How can a small protein grip a surface where exposed backbone, greasy side chains and charged groups lie side by side? Any polar group it covers loses water and needs a new partner, while the nonpolar patches need a close fit. This was the problem facing a 67-residue minibinder against the NIF system FeS cluster assembly NifU N-terminal domain-containing protein from the Bacteroidota/Chlorobiota group. However plausible, the structures and binding effects described here were computed, not measured.

Target sequence: MDETLFNDLNQMKQTEEDILRNIGYSDKALSMLAKHLNFGEMDNPDITLKYQSSCSDVLILYLKYDKERILDAKYEYIGCIGLEAAASALTEMIKGKTLQDALKINFQDVLSFLEGIPQSKYECIHLALTTLKEGIKIYENK

Starting binder: QLPLNITEEDFLANPFKYLRLLRENGADSLAINGISVRQFELPDGRYVAIIRRGDRERVFVYPPDQQ

A model of the two together, with the target as the first chain:
Amino acid sequence: MDETLFNDLNQMKQTEEDILRNIGYSDKALSMLAKHLNFGEMDNPDITLKYQSSCSDVLILYLKYDKERILDAKYEYIGCIGLEAAASALTEMIKGKTLQDALKINFQDVLSFLEGIPQSKYECIHLALTTLKEGIKIYENK
Amino acid sequence: QLPLNITEEDFLANPFKYLRLLRENGADSLAINGISVRQFELPDGRYVAIIRRGDRERVFVYPPDQQ
């Protein structure tokens, strides 16, 4: 396995990007994916939100929250690249917001922030928003 | 259902098993437990998996018929 050449990795990353662009991922979405924006577990999160869809997709959101504003947000997931794009966008958009302002984010806001993803992946945006909104509802009802 | 507790060591010891399990469950990617995986299909029918662990990335290219 050490014979996976440096040129092969870079070539396959470029091939992935070309395929994703051809099916409708914007340059902004591709840039966020290339950076792995906000991916990862968070040490000592103040809020952890988890949702598993009926099709086995999973999204976990980790929020650092000072009881007024969301200071930081990270995610983990199982699903497809569209869910990674949606989660990267949503976690970036909620930084600095109150929970009330985060709840106002709608589908068009996320799609506009991404500058477009394939229509076949719109369900990923809905899953990300469901995870956030249902999770905040549960957190606030404690 | 996909196991949420896949360890890094289990995945790396048998990556083709978990790559196939993802596809069988309608998933092609994940980022969980310190592992990031993205899969896509080449025009010639081969699969590519790009696996990231920390700052290290690896690529696997495999035909679906040679499992």
């Amino acid at each position: 396995m050490d014979e996976t050449l440096f040129n092969d990795l870079n070539q396959m990353k470029q091939t992935e990007e070309d395929i994703l662009r051809n099916i409708g991922y914007s340059d902004k979405a591709l840039s966020m994916l290339a950076k792995h924006l906000n991916f990862g577990e968070m040490d000592n999160p103040d809020i952890t939100l988890k949702y598993q869809s009926s099709c086995s997709d999973v999204l976990i959101l980790y929020l650092k929250y000072d009881k007024e504003r969301i200071l930081d947000a990270k995610y983990e997931y199982i699903g497809c690249i569209g869910l990674e794009a949606a989660a990267s966008a949503l976690t970036e958009m909620i930084k600095g917001k109150t929970l009330q302002d985060a709840l106002k984010i709608n589908f068009q806001d996320v799609l506009s922030f991404l500058e477009g993803i394939p229509q076949s992946k719109y369900e990923c945006i809905h899953l990300a928003l469901t995870t956030l909104k249902e999770g905040i509802k549960i957190y606030e009802n404690k | 259902q996909l196991p949420l507790n896949i360890t890094e060591e289990d995945f790396l010891a048998n990556p083709f098993k978990y790559l196939r399990l993802l596809r069988e469950n309608g998933a092609d990617s994940l980022a969980i437990n310190g592992i990031s995986v993205r899969q896509f299909e080449l025009p010639d029918g081969r699969y590519v998996a790009i696996i990231r662990r920390g700052d290290r990335e690896r690529v696997f290219v495999y035909p679906p018929d040679q499992q």

In the starting model, the binder's first strand formed backbone hydrogen bonds with target Tyr77 and Gly79, while its other strands covered a helical surface including target Met12 and Glu16. Each variant was made from, and compared with, the best binder so far, called the parent.

The variant A31P+I35V was predicted to bind far worse. Binder Ala31 had rested against target Phe39 and paired with the backbone of Tyr77, whereas binder Ile35 only grazed the target. The variant could not be placed reliably. Proline lacks an amide hydrogen and probably disrupted strand pairing, although it was not tested alone.

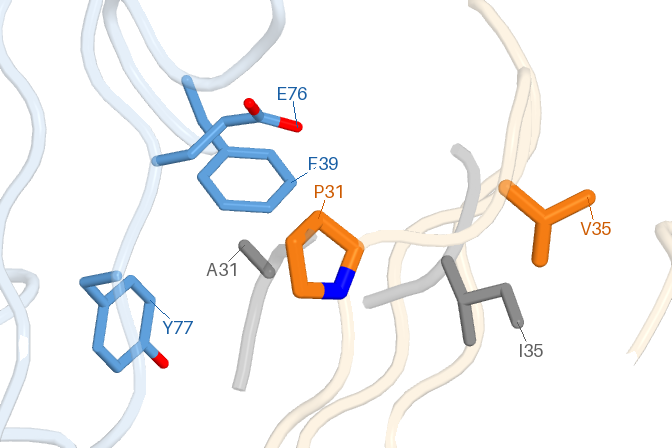
A31P+I35V near target Phe39, Glu76 and Tyr77, with old side chains gray, new ones orange and target residues blue. Dashes in these pictures mark polar contacts in a single prediction; the discussion ignores those that don't recur across predictions.

With L30V+E41S, predicted affinity fell. Binder residue 30 still lay against target Ile78, and binder residue 41 still just brushed target Ile19. The shorter valine may have covered Ile78 less well, but the serine could share the blame.

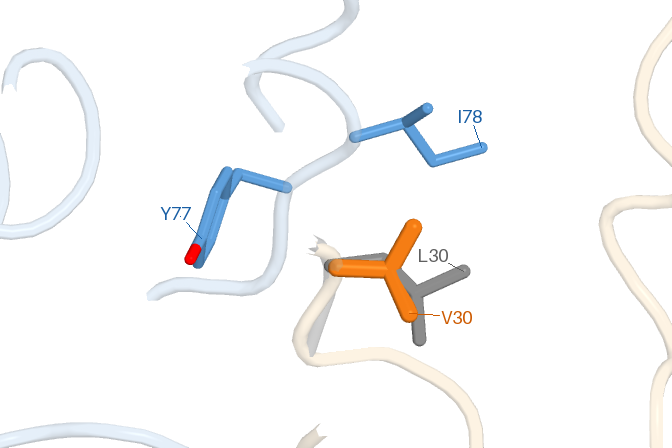
L30V beside target Tyr77 and Ile78.

N33D left predicted binding about the same. This binder loop residue kept its backbone hydrogen bond to target Glu76, which may explain the tolerance. The new negative charge near target Glu41, and some lost packing on target Val58 and Ile78, carried no evident net cost.

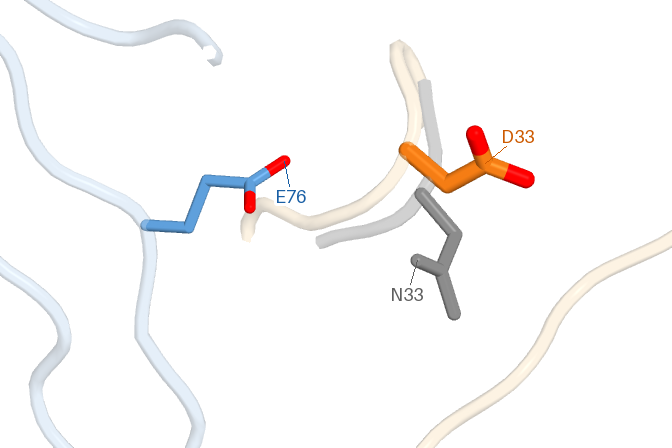
N33D beside target Glu76.

S29L+R58Y was predicted to diminish binding sharply, and yielded no dependable complex. Binder Ser29 had hydrogen-bonded to target Tyr77 and the backbone from Gly79 to Ile81, while binder Arg58 had no lasting contact. Putting a bulky hydrocarbon into that polar niche was the likelier cause.

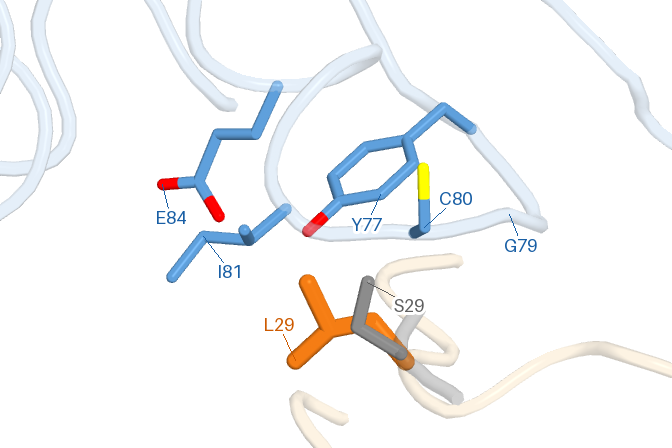
S29L among target Tyr77, Gly79, Cys80, Ile81 and Glu84.

I35L was level with the parent by the score. Both isomers merely skimmed target Phe39, so there was apparently little to gain or lose.

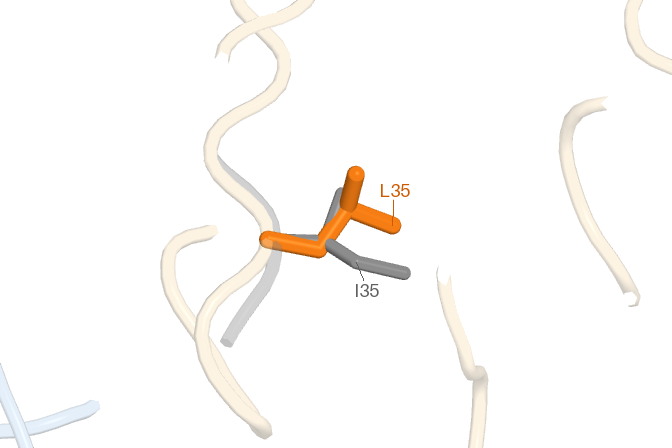
I35L, with no target residue near enough to draw.

L30E was predicted to bind much worse. Binder Leu30 had leaned on target Ile78, and with glutamate there the binding arrangement became uncertain. A carboxylate is costly to strip of water, and a hydrocarbon partner presumably offered nothing in return.

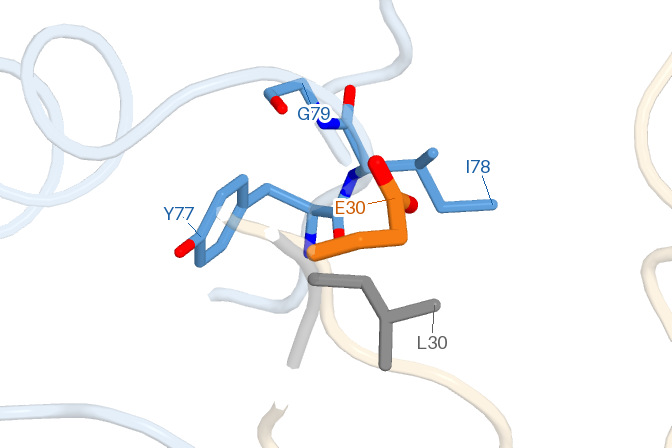
L30E overlaid on the parent's pose, near target Tyr77, Ile78 and Gly79.

Q1M made little difference to predicted affinity. Methionine settled against target Gln52, which glutamine had only grazed, but binder Leu4 lost its contact with target Val58. The starting design remained the parent.

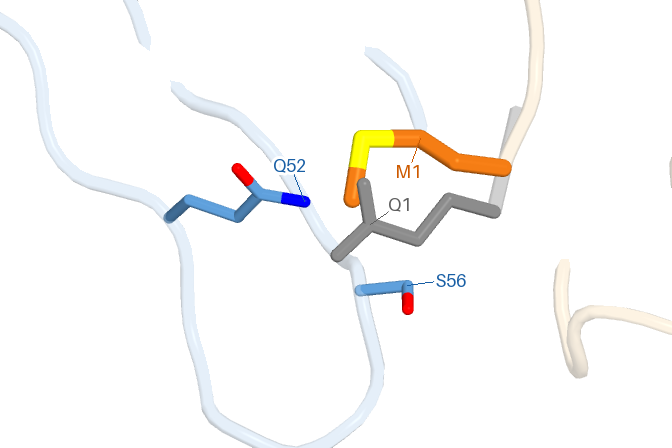
Q1M near target Gln52 and Ser56.

A27Q+I32V was predicted to boost binding and became the parent. Binder Gln27 kept alanine's contact with target Gly79 and added hydrogen bonds to target Asp57 and the Ser56 backbone. Binder Val32 made lighter contact with target Glu76 and Ile78 than isoleucine had. Elsewhere, binder Leu4 reached target Lys50, and binder Asp28 bonded to the backbone of target Ile81. The added hydrogen bonds plausibly explained the gain, though neither change was isolated.

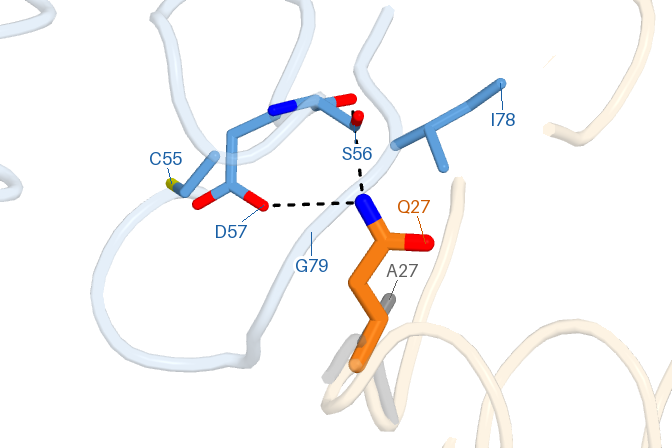
A27Q near target Ser56, Asp57 and Gly79.

P3F+D28H+R38K+L42M was far inferior by the score. Binder Arg38 had formed salt bridges with target Glu16 and Glu84 and hydrogen bonds with His36 and the Leu33 backbone. Of those links, lysine kept only the Glu16 bridge. Binder His28 lost aspartate's contacts with target Cys80 and Ile81. These losses probably outweighed the new packing of binder Phe3 and Met42 on target Ile78 and Thr15, respectively.

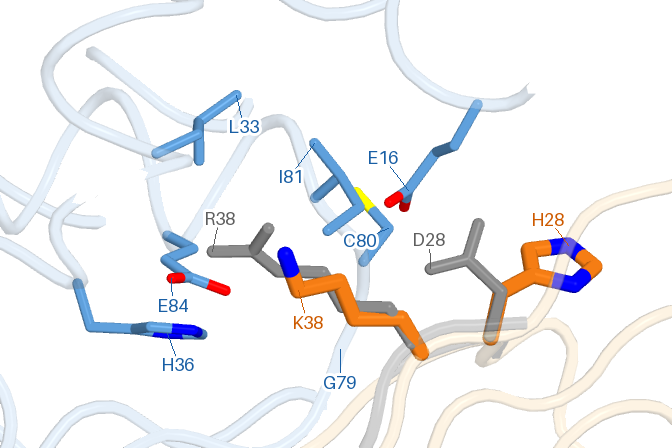
D28H+R38K among target Glu16, Leu33, His36, Cys80, Ile81 and Glu84.

L2F was predicted to bind about as well as the parent and was not kept. Phenylalanine lay against target Ile78 as leucine had, so extra bulk seemed to add little. Binder Val32 gained packing on the same residue, while binder Arg38 lost its bridge to target Glu16.

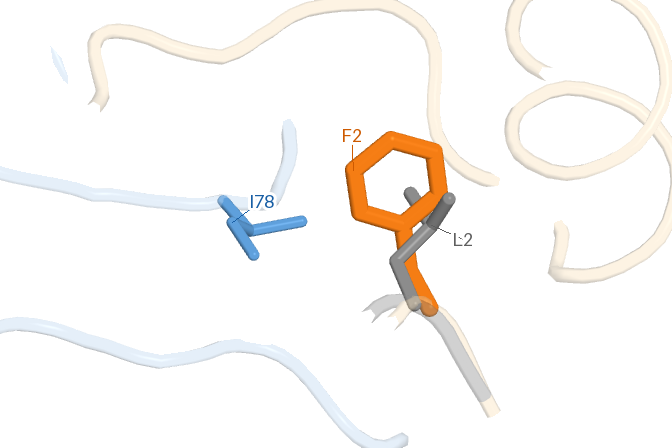
L2F beside target Ile78.

For L2A+L30Y+A31Y+R46I, predicted affinity fell steeply, and no trustworthy placement emerged. Binder Leu2 and Leu30 had both touched target Ile78, and binder Ala31 had fitted against target Phe39 and Tyr77. Binder Arg46 had no regular partner. Crowding at position 31 or poorer coverage of Ile78 could have been responsible.

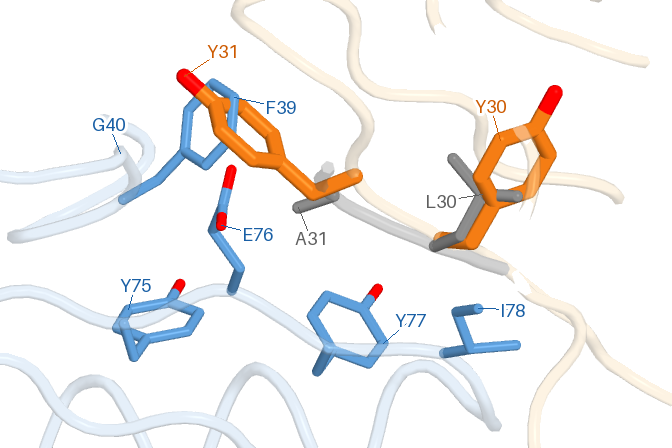
L30Y+A31Y overlaid on the parent's pose, near target Phe39, Tyr77 and Ile78.

V32H+R38D+V48F+E57W was predicted to diminish binding greatly and left the interface undefined. Aspartate at binder position 38 would face target Glu16 and Glu84 with a like charge, a likely penalty. The variant also altered binder Val48, which had touched target Met12, binder Glu57, which had bridged to target Lys13, and the binder's lightly engaged Val32, so the cause remained uncertain.

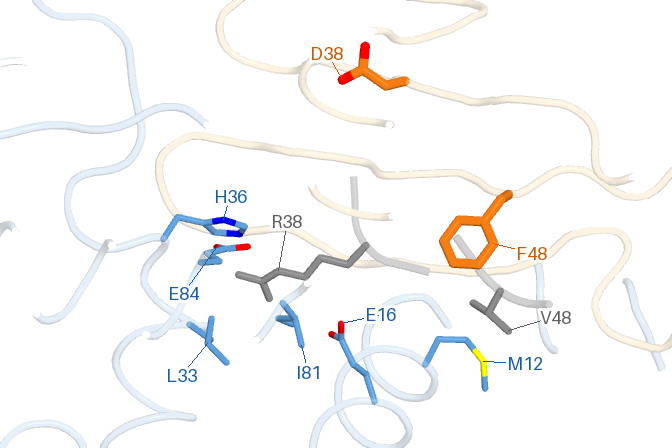
R38D+V48F overlaid on the parent's pose, near target Met12, Glu16, His36 and Glu84.

D28A was predicted to bind worse. The backbone hydrogen bond to target Gly79 survived, but the packing on target Cys80 and the bond to the Ile81 backbone disappeared. This suggested that the aspartate side chain contributed something beyond strand pairing.

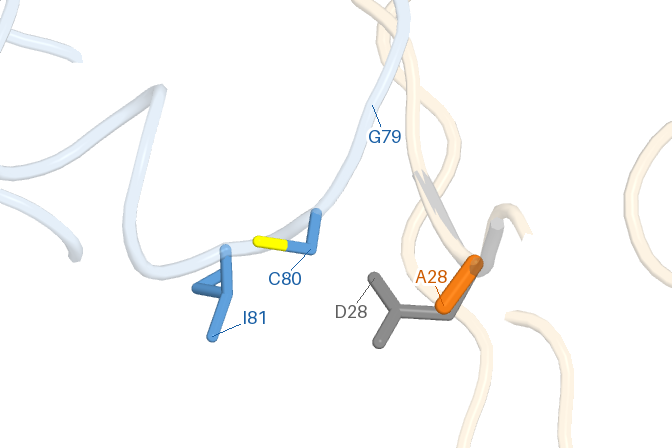
D28A beside target Gly79, Cys80 and Ile81.

L30F+F40Y+I50A+E57V was superior by the score, and all four changes were carried forward. Binder Phe30 took over the contact with target Ile78, and binder Tyr40 stayed against target Glu16 and Ile19 while leaving Thr15. Binder Ala50 scarcely reached target Met12, and binder Val57 kept target Leu9. Both lost target Lys13, including the salt bridge from position 57, while binder Arg58 gained a bridge to target Glu3. Better aromatic packing may have helped, but this variant alone could not assign credit.

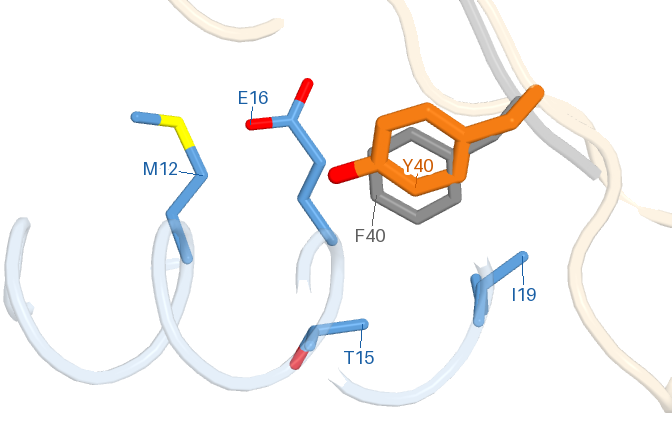
F40Y near target Met12, Thr15, Glu16 and Ile19.

With L2I, predicted affinity rose, making this variant the parent. Both side chains rested on target Ile78, so the contacts did not explain the gain. Isoleucine's branching may simply have fitted better.

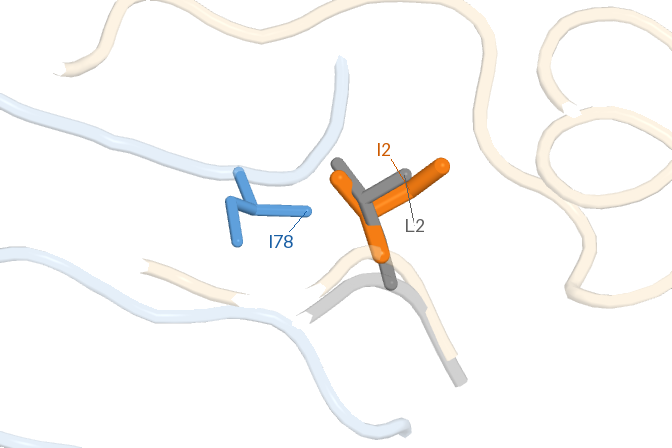
L2I beside target Ile78.

Q1N+R52Y was predicted to bind far worse. Binder Asn1 preserved the hydrogen bond to target Ser56. Binder Tyr52 still touched target His36, but replaced arginine's salt bridge to target Glu16 with a hydrogen bond. Losing a positive charge beside that acid was the more likely explanation, despite contacts gained elsewhere.

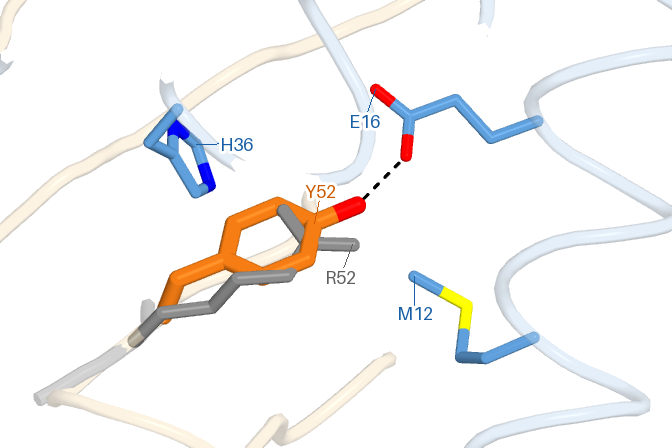
R52Y near target Met12, Glu16 and His36.

Q27A+Y40F, which restored two starting residues, was greatly inferior by the score. Binder Ala27 lost the hydrogen bonds to target Ser56 and Asp57. In this parent, binder Tyr40 had hydrogen-bonded to target Glu16 and reached Leu20 and Ile81, whereas phenylalanine kept only the packing on Met12, Glu16 and Ile19. At least one of the two polar side chains therefore seemed important.

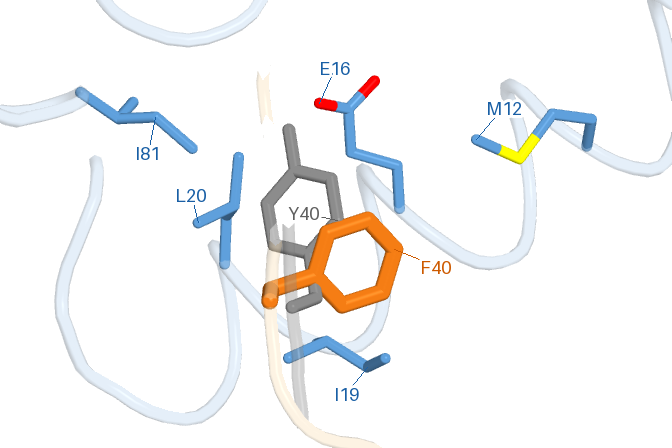
Y40F among target Met12, Glu16, Ile19, Leu20 and Ile81.

With the single reversion F30L, predicted affinity fell sharply. Leucine still touched target Ile78, but the broader ring presumably covered it better. This isolated the value of binder Phe30 in this parent and showed that keeping a contact need not preserve its quality.

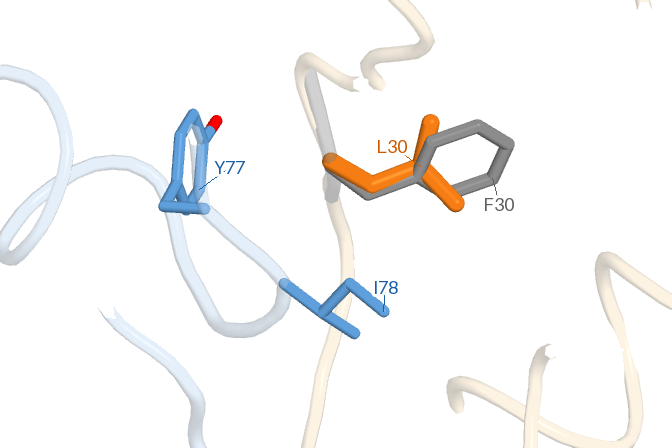
F30L beside target Tyr77 and Ile78.

V59W was predicted to diminish binding severely. Binder Val59 had nestled against target Phe6 and Met12, whereas tryptophan met Leu9 instead. Binder Tyr40 also lost target Ile19 and Leu20, and binder Gln1 lost its bond to target Ser56, suggesting that the large ring shifted the wider interface.

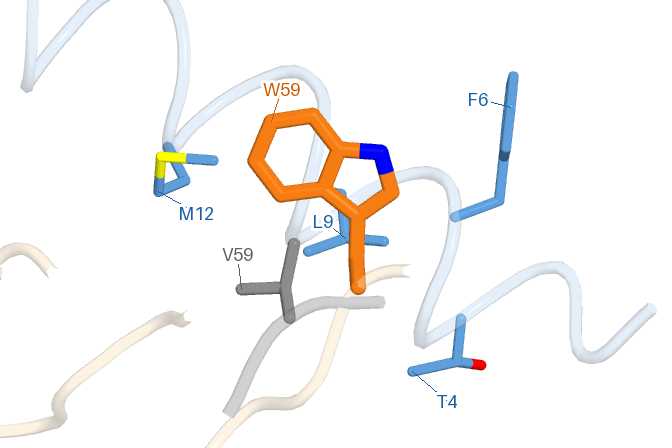
V59W near target Thr4, Phe6, Leu9 and Met12.

The best design overall carried L2I+A27Q+L30F+I32V+F40Y+I50A+E57V. It was predicted to bind far better than the starting binder, with a confidently modelled interface.

Final binder: QIPLNITEEDFLANPFKYLRLLRENGQDSFAVNGISVRQYELPDGRYVAAIRRGDRVRVFVYPPDQQ

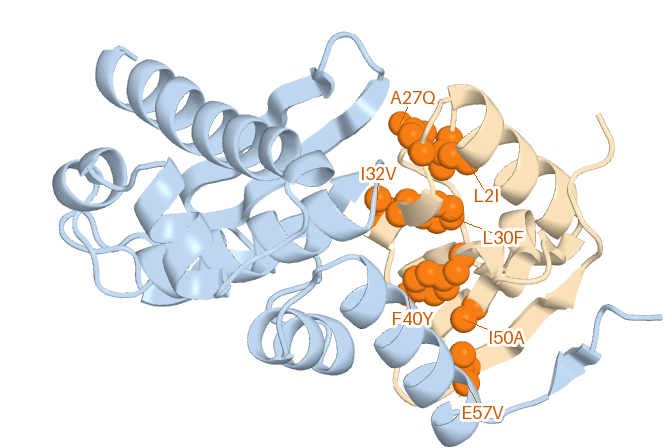
The final complex, with the target pale blue, the binder pale orange and side chains that differ from the start as orange spheres.

Taken together, the predictions favored a binder whose first strand paired with target Tyr77 and Gly79, with aspartate at 28 and, less certainly, small serine and alanine at 29 and 31. Target Ile78 was best served by hydrophobic partners, binder Phe30 and Ile2. The acidic patch at target Glu16 and Glu84 appeared to suit binder Arg38, Arg52 and the hydroxyl of Tyr40, while binder Gln27 supplied hydrogen bonds to target Ser56 and Asp57, though the evidence for these four came from combined changes. Compact nonpolar residues at binder positions 48, 50, 57 and 59 covered target Phe6, Leu9 and Met12.

The predictions most directly disfavored glutamate or a return to leucine at binder position 30, alanine at 28 and tryptophan at 59. Combined changes also cautioned against proline or bulk at 31, leucine at 29 and replacing either Arg38 or Arg52.